The target was an HPt domain-containing protein from Rhizobiaceae.

Target sequence: MQEPGKTLDEMTLRERSNIMSMVAEALEETAGQAQEIGDIRYAANSSCLAHTIRGLVSDLSPRELRAATILLEQGISLVASFENRMRGGSTLQ

Starting binder sequence: SEKEKKIIKAFKKLAEKAGIDAEKVVELLEKIFNSKGEEAKELAEELMSIDEDLRDLKEAIYAIVEMVENS

This is the structural model for those sequences.
Amino acid sequence: MQEPGKTLDEMTLRERSNIMSMVAEALEETAGQAQEIGDIRYAANSSCLAHTIRGLVSDLSPRELRAATILLEQGISLVASFENRMRGGSTLQ
Amino acid sequence: SEKEKKIIKAFKKLAEKAGIDAEKVVELLEKIFNSKGEEAKELAEELMSIDEDLRDLKEAIYAIVEMVENS
């Protein structure tokens, strides 16, 4: 199985599609979680990134591969940022 | 292209949820997809200047610019 952070260059088209879909799904899940706690800005941003990734997943050309890699890295970073805020962001209340 | 339409739709949804001018966002993205090189970068900066919510997605916007530059 592929580990997080691996390059899309080393993957088949099916593996690429699977990874992109997994990251998009994670972004949709964190968008839902952010919505529940009232972080509407994060929810909208996470959802937008998820749909952008899904838009690229269907037929990725070699020229689009670098863009897809950047989007995946940003998606992973956005999910991690949310998790860090939830973990370390016990409210001041 | 269908990929471009899907991407534009995603940003339109963001703009609608965030209360940003969704028609302007769509317009700028269409211009980015029809532009070349440095023009795409300038249009991306204009897109990000609309609202701070779009600045939070700057890396995604720059990925879109890079996709256009490599076309």
């Amino acid at each position: 199985m592929q580990e997080p952070g691996k390059t899309l260059d080393e993957m088949t088209l099916r593996e690429r599609s699977n990874i992109m879909s997994m990251v998009a799904e994670a972004l949709e899940e964190t968008a839902g979680q952010a919505q529940e706690i009232g972080d509407i800005r994060y929810a909208a941003n996470s959802s937008c990134l998820a749909h952008t990734i899904r838009g690229l997943v269907s037929d990725l050309s070699p020229r689009e591969l670098r863009a897809a890699t950047i989007l995946l890295e940003q998606g992973i970073s956005l999910v991690a940022s949310f998790e860090n805020r939830m973990r370390g962001g016990s409210t001041l209340q | 292209s269908e990929k471009e339409k899907k991407i534009i739709k995603a940003f339109k949804k963001l703009a609608e949820k965030a209360g940003i001018d969704a028609e302007k966002v769509v317009e700028l993205l269409e211009k980015i997809f029809n532009s070349k090189g440095e023009e795409a970068k300038e249009l991306a900066e204009e897109l990000m200047s609309i609202d701070e919510d779009l600045r939070d997605l700057k890396e995604a916007i720059y990925a879109i610019v890079e996709m256009v530059e490599n076309s």

Nothing was measured experimentally; all structures and binding effects are computational predictions.

## Candidate 1: Leu57Gln

Binder Leu57, in helix 4, lay against target Asn45 and Cys48. Leu57Gln seemed to help predicted binding greatly and became the current lead. Gln57 kept both contacts and added hydrogen bonds to the side chain and backbone of Asn45. Its amide probably satisfied polar groups that leucine could only cover.

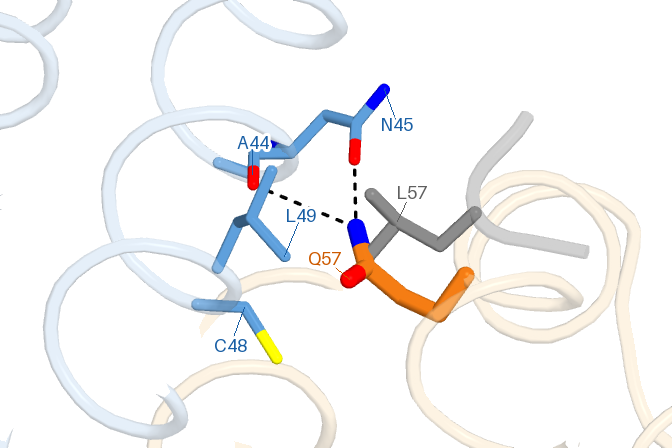
Leu57Gln beside target Asn45 and Cys48, with the old side chain gray, the new one orange and target residues blue. Here and below, any dashes link polar atoms that lie close in one sampled model; some don't hold up in repeat predictions, and the text doesn't count them.

## Candidate 2: Ile7Tyr and Ala63Met

Binder Ile7, in helix 1, touched target Thr52, while Ala63, in helix 4, sat against target Ala67, Ile70 and Leu71. Predicted binding deteriorated sharply versus the current lead. No reliable binding arrangement emerged. Either larger side chain could have crowded the interface.

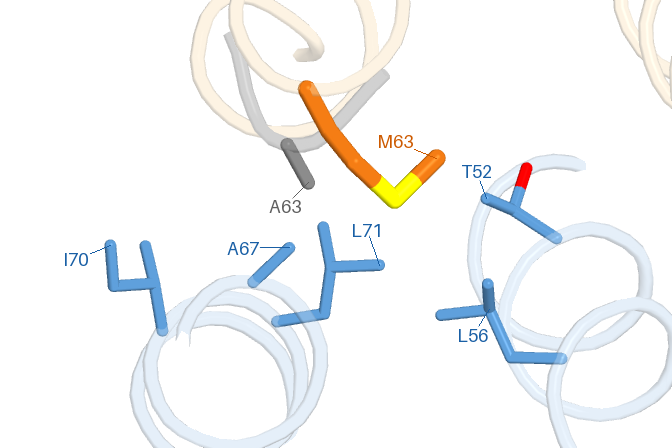
Ala63Met near target Ala67, Ile70 and Leu71.

## Candidate 3: Leu14Phe and Glu66Lys

Binder Leu14, in helix 1, touched target Ala44 and Cys48; Glu66, in helix 4, met target Ala67 and formed a salt bridge with target Arg66. With both mutations in place, the modelled binder appeared to underperform the lead badly. Its placement was uncertain, leaving charge repulsion from Arg66 and the bulkier ring as possible causes.

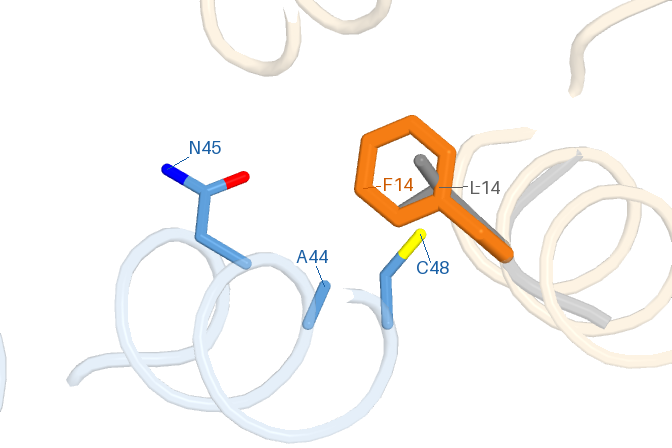
Leu14Phe near target Ala44, Asn45 and Cys48.

## Candidate 4: Glu52Trp and Met67Leu

In binder helix 4, Glu52 only grazed target Arg41, and Met67 rested on target Leu56. With these mutations applied, predicted binding was greatly reduced. The model settled on no trustworthy complex. Tryptophan's bulk or leucine's shorter, branched shape may have fitted poorly.

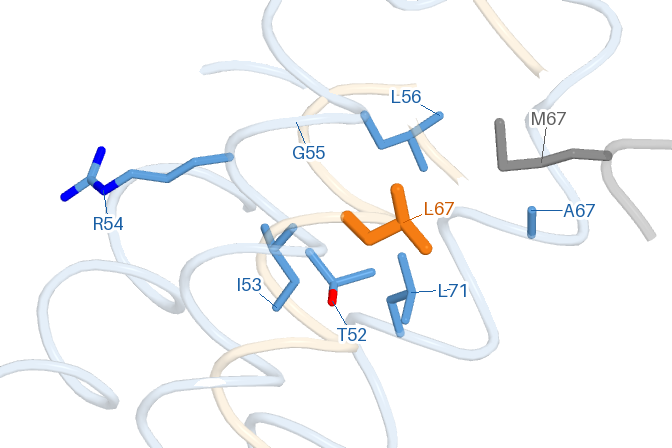
Met67Leu, laid onto the earlier design's pose, near target Thr52, Leu56 and Ala67.

## Candidate 5: Lys6Val and Ala63Lys

Binder Lys6, in helix 1, ran along target Gly55 and Ser58, and Ala63 faced target Ala67, Ile70 and Leu71. This variant's predicted grip was far looser than the lead's. Its docking was unresolved. Valine may have lacked reach, or lysine may have forced a charge into a nonpolar patch.

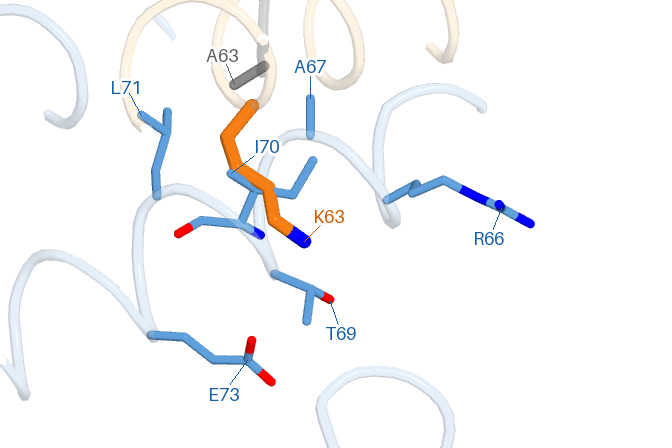
Ala63Lys, laid onto the earlier design's pose, near target Ala67, Ile70 and Leu71.

## Candidate 6: Phe11Arg and Asp53Leu

Binder Phe11, in helix 1, touched target Cys48, and Asp53, in helix 4, formed a salt bridge with target Arg41. Much weaker binding was computed for the pair. No dependable contacts could be read, but losing either the aromatic surface or the charge pairing could have been costly.

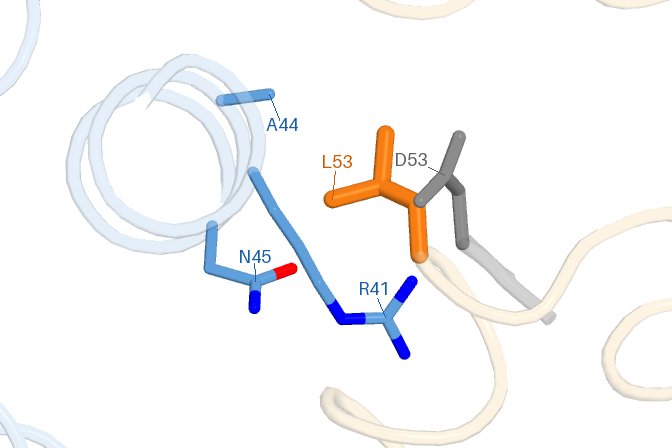
Asp53Leu near target Arg41, Ala44 and Asn45.

## Candidate 7: Met67Phe and Asn70Asp

Toward the end of binder helix 4, Met67 touched target Leu56 and Asn70 touched target Arg63. The mutations seemed to hurt predicted binding severely. The binder's position was left in doubt. A rigid ring may not have substituted for flexible methionine, though the new charge could also have contributed.

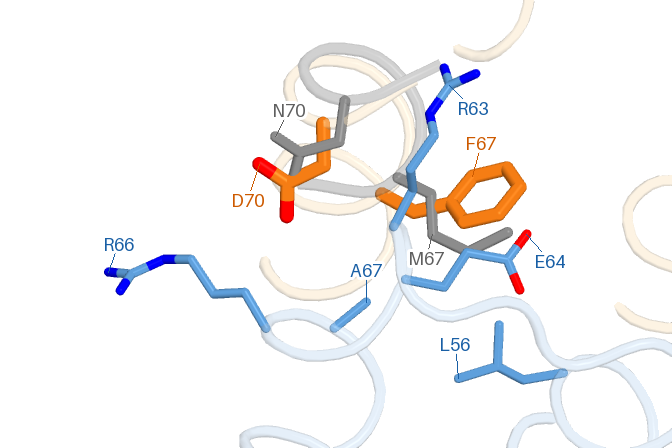
Met67Phe and Asn70Asp near target Leu56, Arg63 and Glu64.

## Candidate 8: Phe11Leu and Met67Tyr

Binder Phe11 met target Cys48, and binder Met67 met target Leu56. Computed binding fell far below that of the current lead. No convincing complex formed in the model. Each replacement at 67 had now fared poorly, hinting that methionine's shape mattered, although a second mutation always accompanied it.

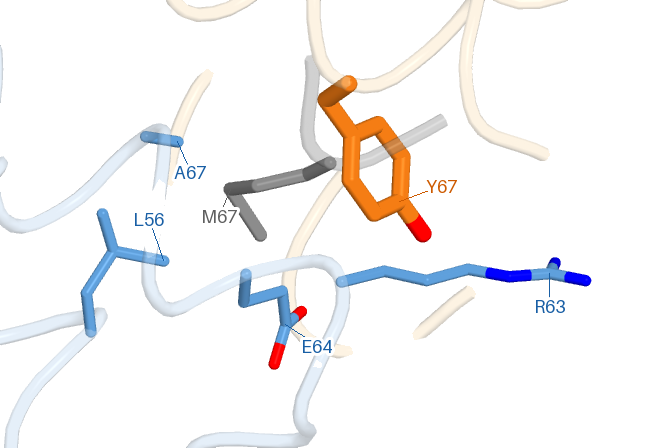
Met67Tyr near target Leu56, Arg63, Glu64 and Ala67.

## Candidate 9: Lys3Arg

Binder Lys3, early in helix 1, lay along target Gly55 and Leu56, hydrogen-bonded to the backbone of target Asp59 and formed a salt bridge with target Glu64. With Lys3Arg in place, the binder was predicted to trail the lead by a wide margin. It could not be placed reliably. Arginine kept the charge, so its broader, flat tip perhaps failed to fit where lysine's compact amine did.

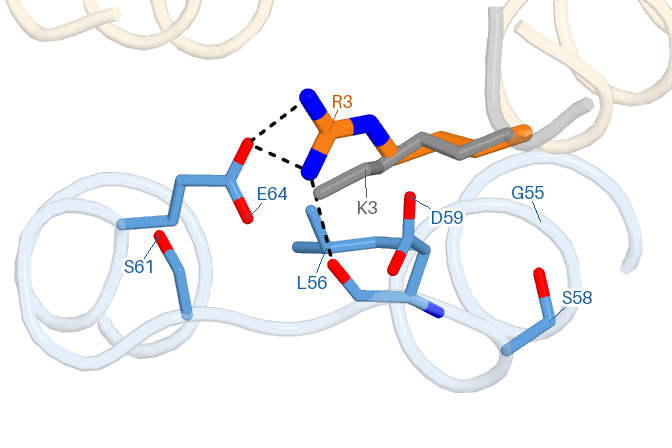
Lys3Arg near target Gly55, Leu56, Asp59 and Glu64.

## Candidate 10: Lys6Glu and Asn70Arg

Binder Lys6 contacted target Gly55 and Ser58, while binder Asn70 contacted target Arg63. With both replaced, binding was expected to be much reduced. The resulting geometry was uncertain. Glu6 may have been repelled by nearby target Asp59, or binder Arg70 by target Arg63.

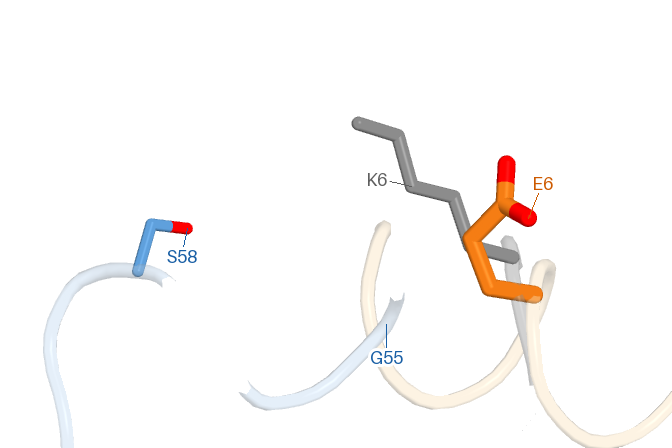
Lys6Glu near target Gly55 and Ser58.

## Candidate 11: Asn34Lys and Asn70Ser

Binder Asn34, in helix 2, had no consistent target contact, and Asn70 leaned on target Arg63. The variant's predicted grip was tighter than before, and it became the current lead. Lys34 likewise made no lasting contact, while Ser70 hydrogen-bonded to the backbone of Arg63. That bond was the likelier explanation, but the mutations were not tested separately.

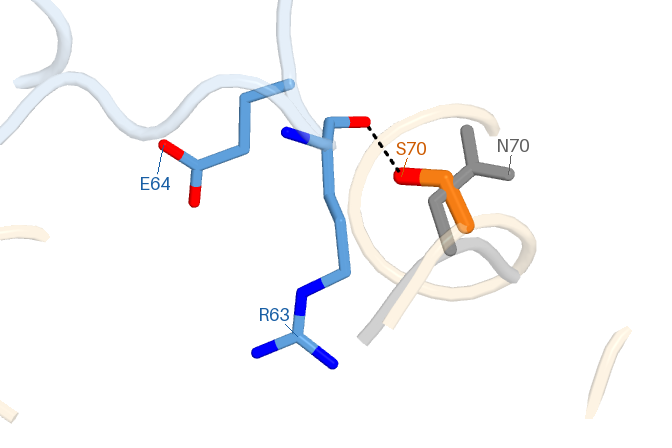
Asn70Ser near target Arg63 and Glu64.

## Candidate 12: Lys17Gln and Ala18Leu

Neither Lys17 nor Ala18, in binder helix 1, consistently reached the target in the current lead. Much tighter binding was computed for this pair, which became the new lead. Gln17 and Leu18 both settled against target Ala44, binder Leu14 touched target Asn45, and Ser70 added a bond from its own backbone to target Arg63. Covering Ala44 probably extended the nonpolar interface, and removing a positive charge near target Arg41 may also have helped; their shares were unknown.

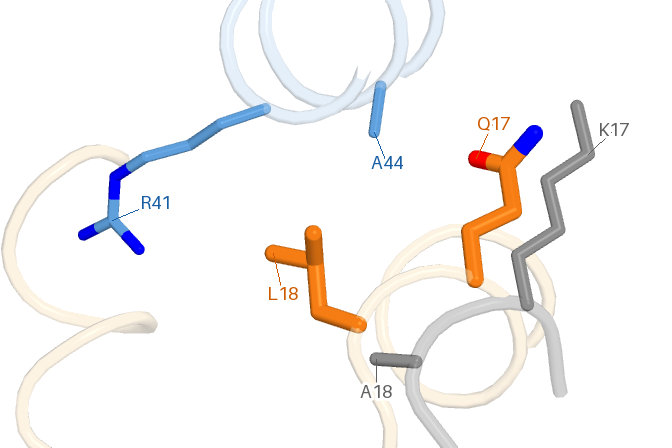
Ala18Leu and Lys17Gln near target Arg41 and Ala44.

## Candidate 13: Asp56Glu

Binder Asp56, in helix 4, formed a salt bridge with target Arg41 and a hydrogen bond with target Asn45. Asp56Glu seemed to hurt predicted binding and was dropped. Glu56 kept both interactions, so the contacts did not explain the decline. The longer side chain may have been costlier to hold still.

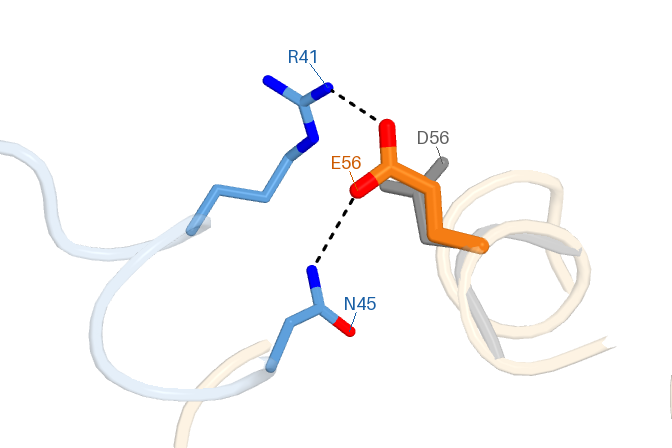
Asp56Glu near target Arg41 and Asn45.

## Candidate 14: Ala63Leu

Binder Ala63 nestled against target Ala67, Ile70 and Leu71. Predicted binding worsened greatly versus the current lead. Leu63 kept Ala67 but met target Leu56 and Glu64 in place of the other two. Binder Ile7 lost target Thr52, and binder Glu66 lost target Arg66 and Ala67. Leucine probably wedged the helices apart, consistent with the earlier methionine and lysine results.

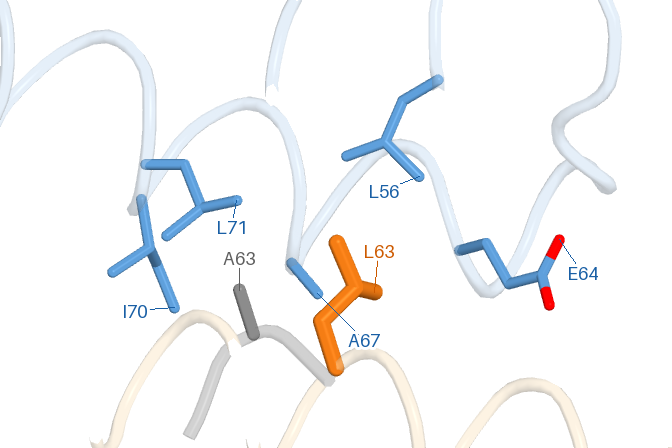
Ala63Leu among target Leu56, Glu64, Ala67, Ile70 and Leu71.

## Candidate 15: Asp53Glu and Gln57Leu

Binder Asp53 paired with the charge of target Arg41, while Gln57 hydrogen-bonded to target Asn45 and touched target Cys48. With both mutations, the modelled binder appeared to fall well short of the lead. Glu53 still touched Arg41 without a salt bridge, Leu57 touched Asn45 and Cys48 without hydrogen bonds, and binder Ser70 lost its backbone's bond to target Arg63. Undoing the first candidate's mutation likely explained part of the drop.

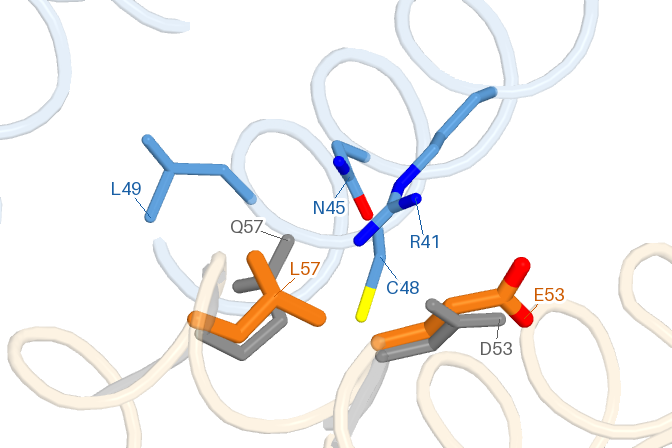
Gln57Leu and Asp53Glu near target Arg41, Asn45 and Cys48.

## Candidate 16: Ala10Asn and Gln17Ile

In binder helix 1, Ala10 sat against target Cys48 and His51, and Gln17 against target Ala44. With these mutations applied, predicted binding was sharply reduced. Ile17 kept Ala44; Asn10 hydrogen-bonded to the His51 backbone but left Cys48. Binder Lys3 and Lys6 lost target Gly55, and Ile7 lost target Thr52. The larger residue at 10 may have lifted the helix, though Ile17 could not be excluded.

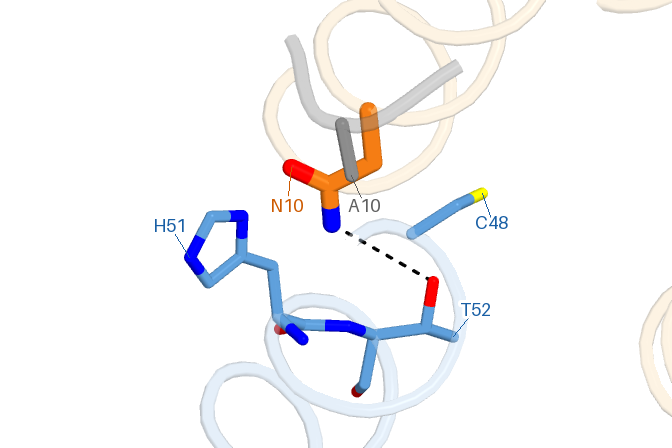
Ala10Asn near target Cys48, His51 and Thr52.

## Candidate 17: Ala63Pro

Binder Ala63 still faced target Ala67, Ile70 and Leu71. The Ala63Pro variant's computed grip was far looser than before. Pro63 retained those contacts, and binder Lys3 and Met67 gained contact with target Glu64, with Lys3 also reaching target Ser58. However, binder Leu14 lost target Asn45, and Glu66 lost target Arg66 and Ala67. Proline, which cannot donate a backbone hydrogen bond, probably distorted helix 4.

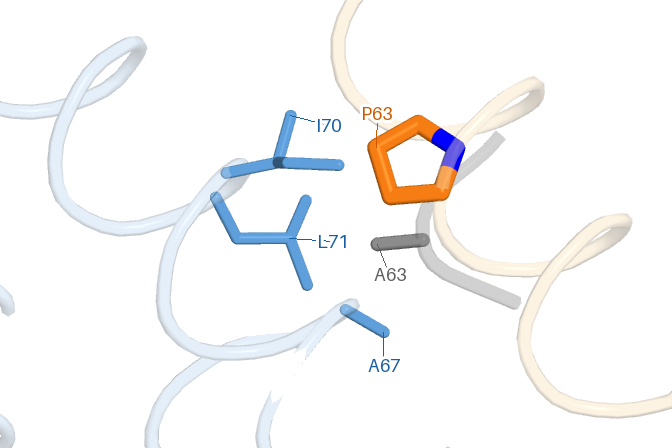
Ala63Pro near target Ala67, Ile70 and Leu71.

## Candidate 18: Ser70Asp

Binder Ser70 lay against target Arg63, with hydrogen bonds involving the backbones of both residues. Weaker binding was computed for Ser70Asp, and it was not kept. Asp70 only brushed Arg63, and the bonds disappeared. This site apparently favored a small hydroxyl over an opposite charge.

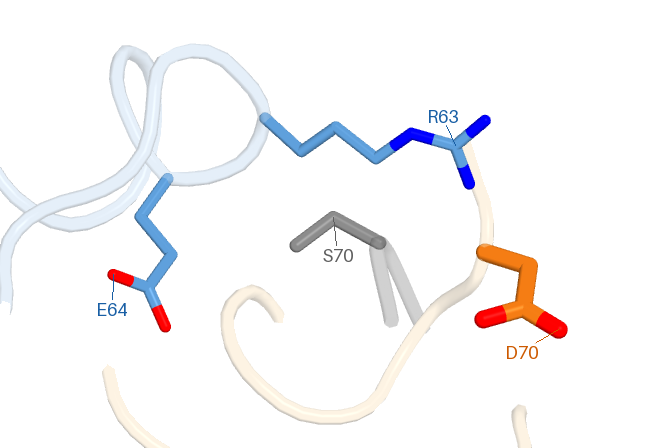
Ser70Asp near target Arg63 and Glu64.

## The resulting design

Candidate 12 was the best overall, carrying Lys17Gln, Ala18Leu, Asn34Lys, Leu57Gln and Asn70Ser. It was predicted to bind far better than the starting design, with a confidently modelled interface.

Final binder sequence: SEKEKKIIKAFKKLAEQLGIDAEKVVELLEKIFKSKGEEAKELAEELMSIDEDLRDQKEAIYAIVEMVESS

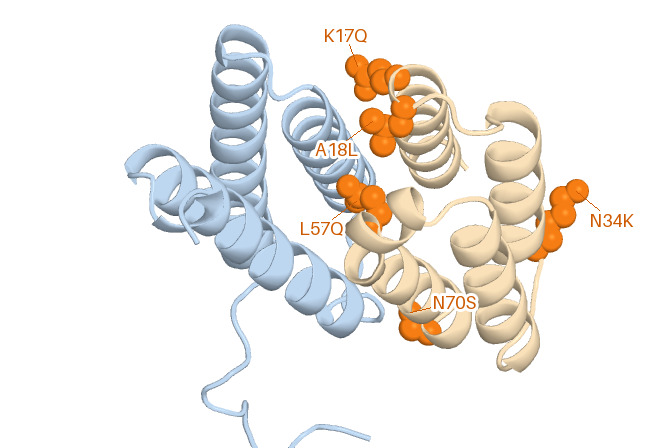
The whole final complex, with the target pale blue, the binder pale orange and side chains that differ from the start as orange spheres.

## What the predictions favored

Binder helices 1 and 4 carried the interface. Around target Arg41 and Asn45, the predictions favored precisely sized polar side chains: glutamine at binder position 57 and aspartates at 53 and 56. They also favored lysine at 3 for target Asp59 and Glu64, and alanine at 63 against target Ala67, Ile70 and Leu71.

Other preferences rested largely on paired mutations and were less certain. These were Gln17 and Leu18 over target Ala44, a small Ala10 beside target His51, and Ser70 at the target Arg63 backbone. The same caution applied to keeping binder Lys6, Glu66 and the nonpolar Ile7, Phe11, Leu14 and Met67.

The predictions disfavored bulk or proline at binder position 63, leucine at 57 and aspartate at 70. Even charge-preserving swaps, Lys3Arg and Asp56Glu, lowered predicted binding, suggesting that this target needed the right length and shape as well as the right charge.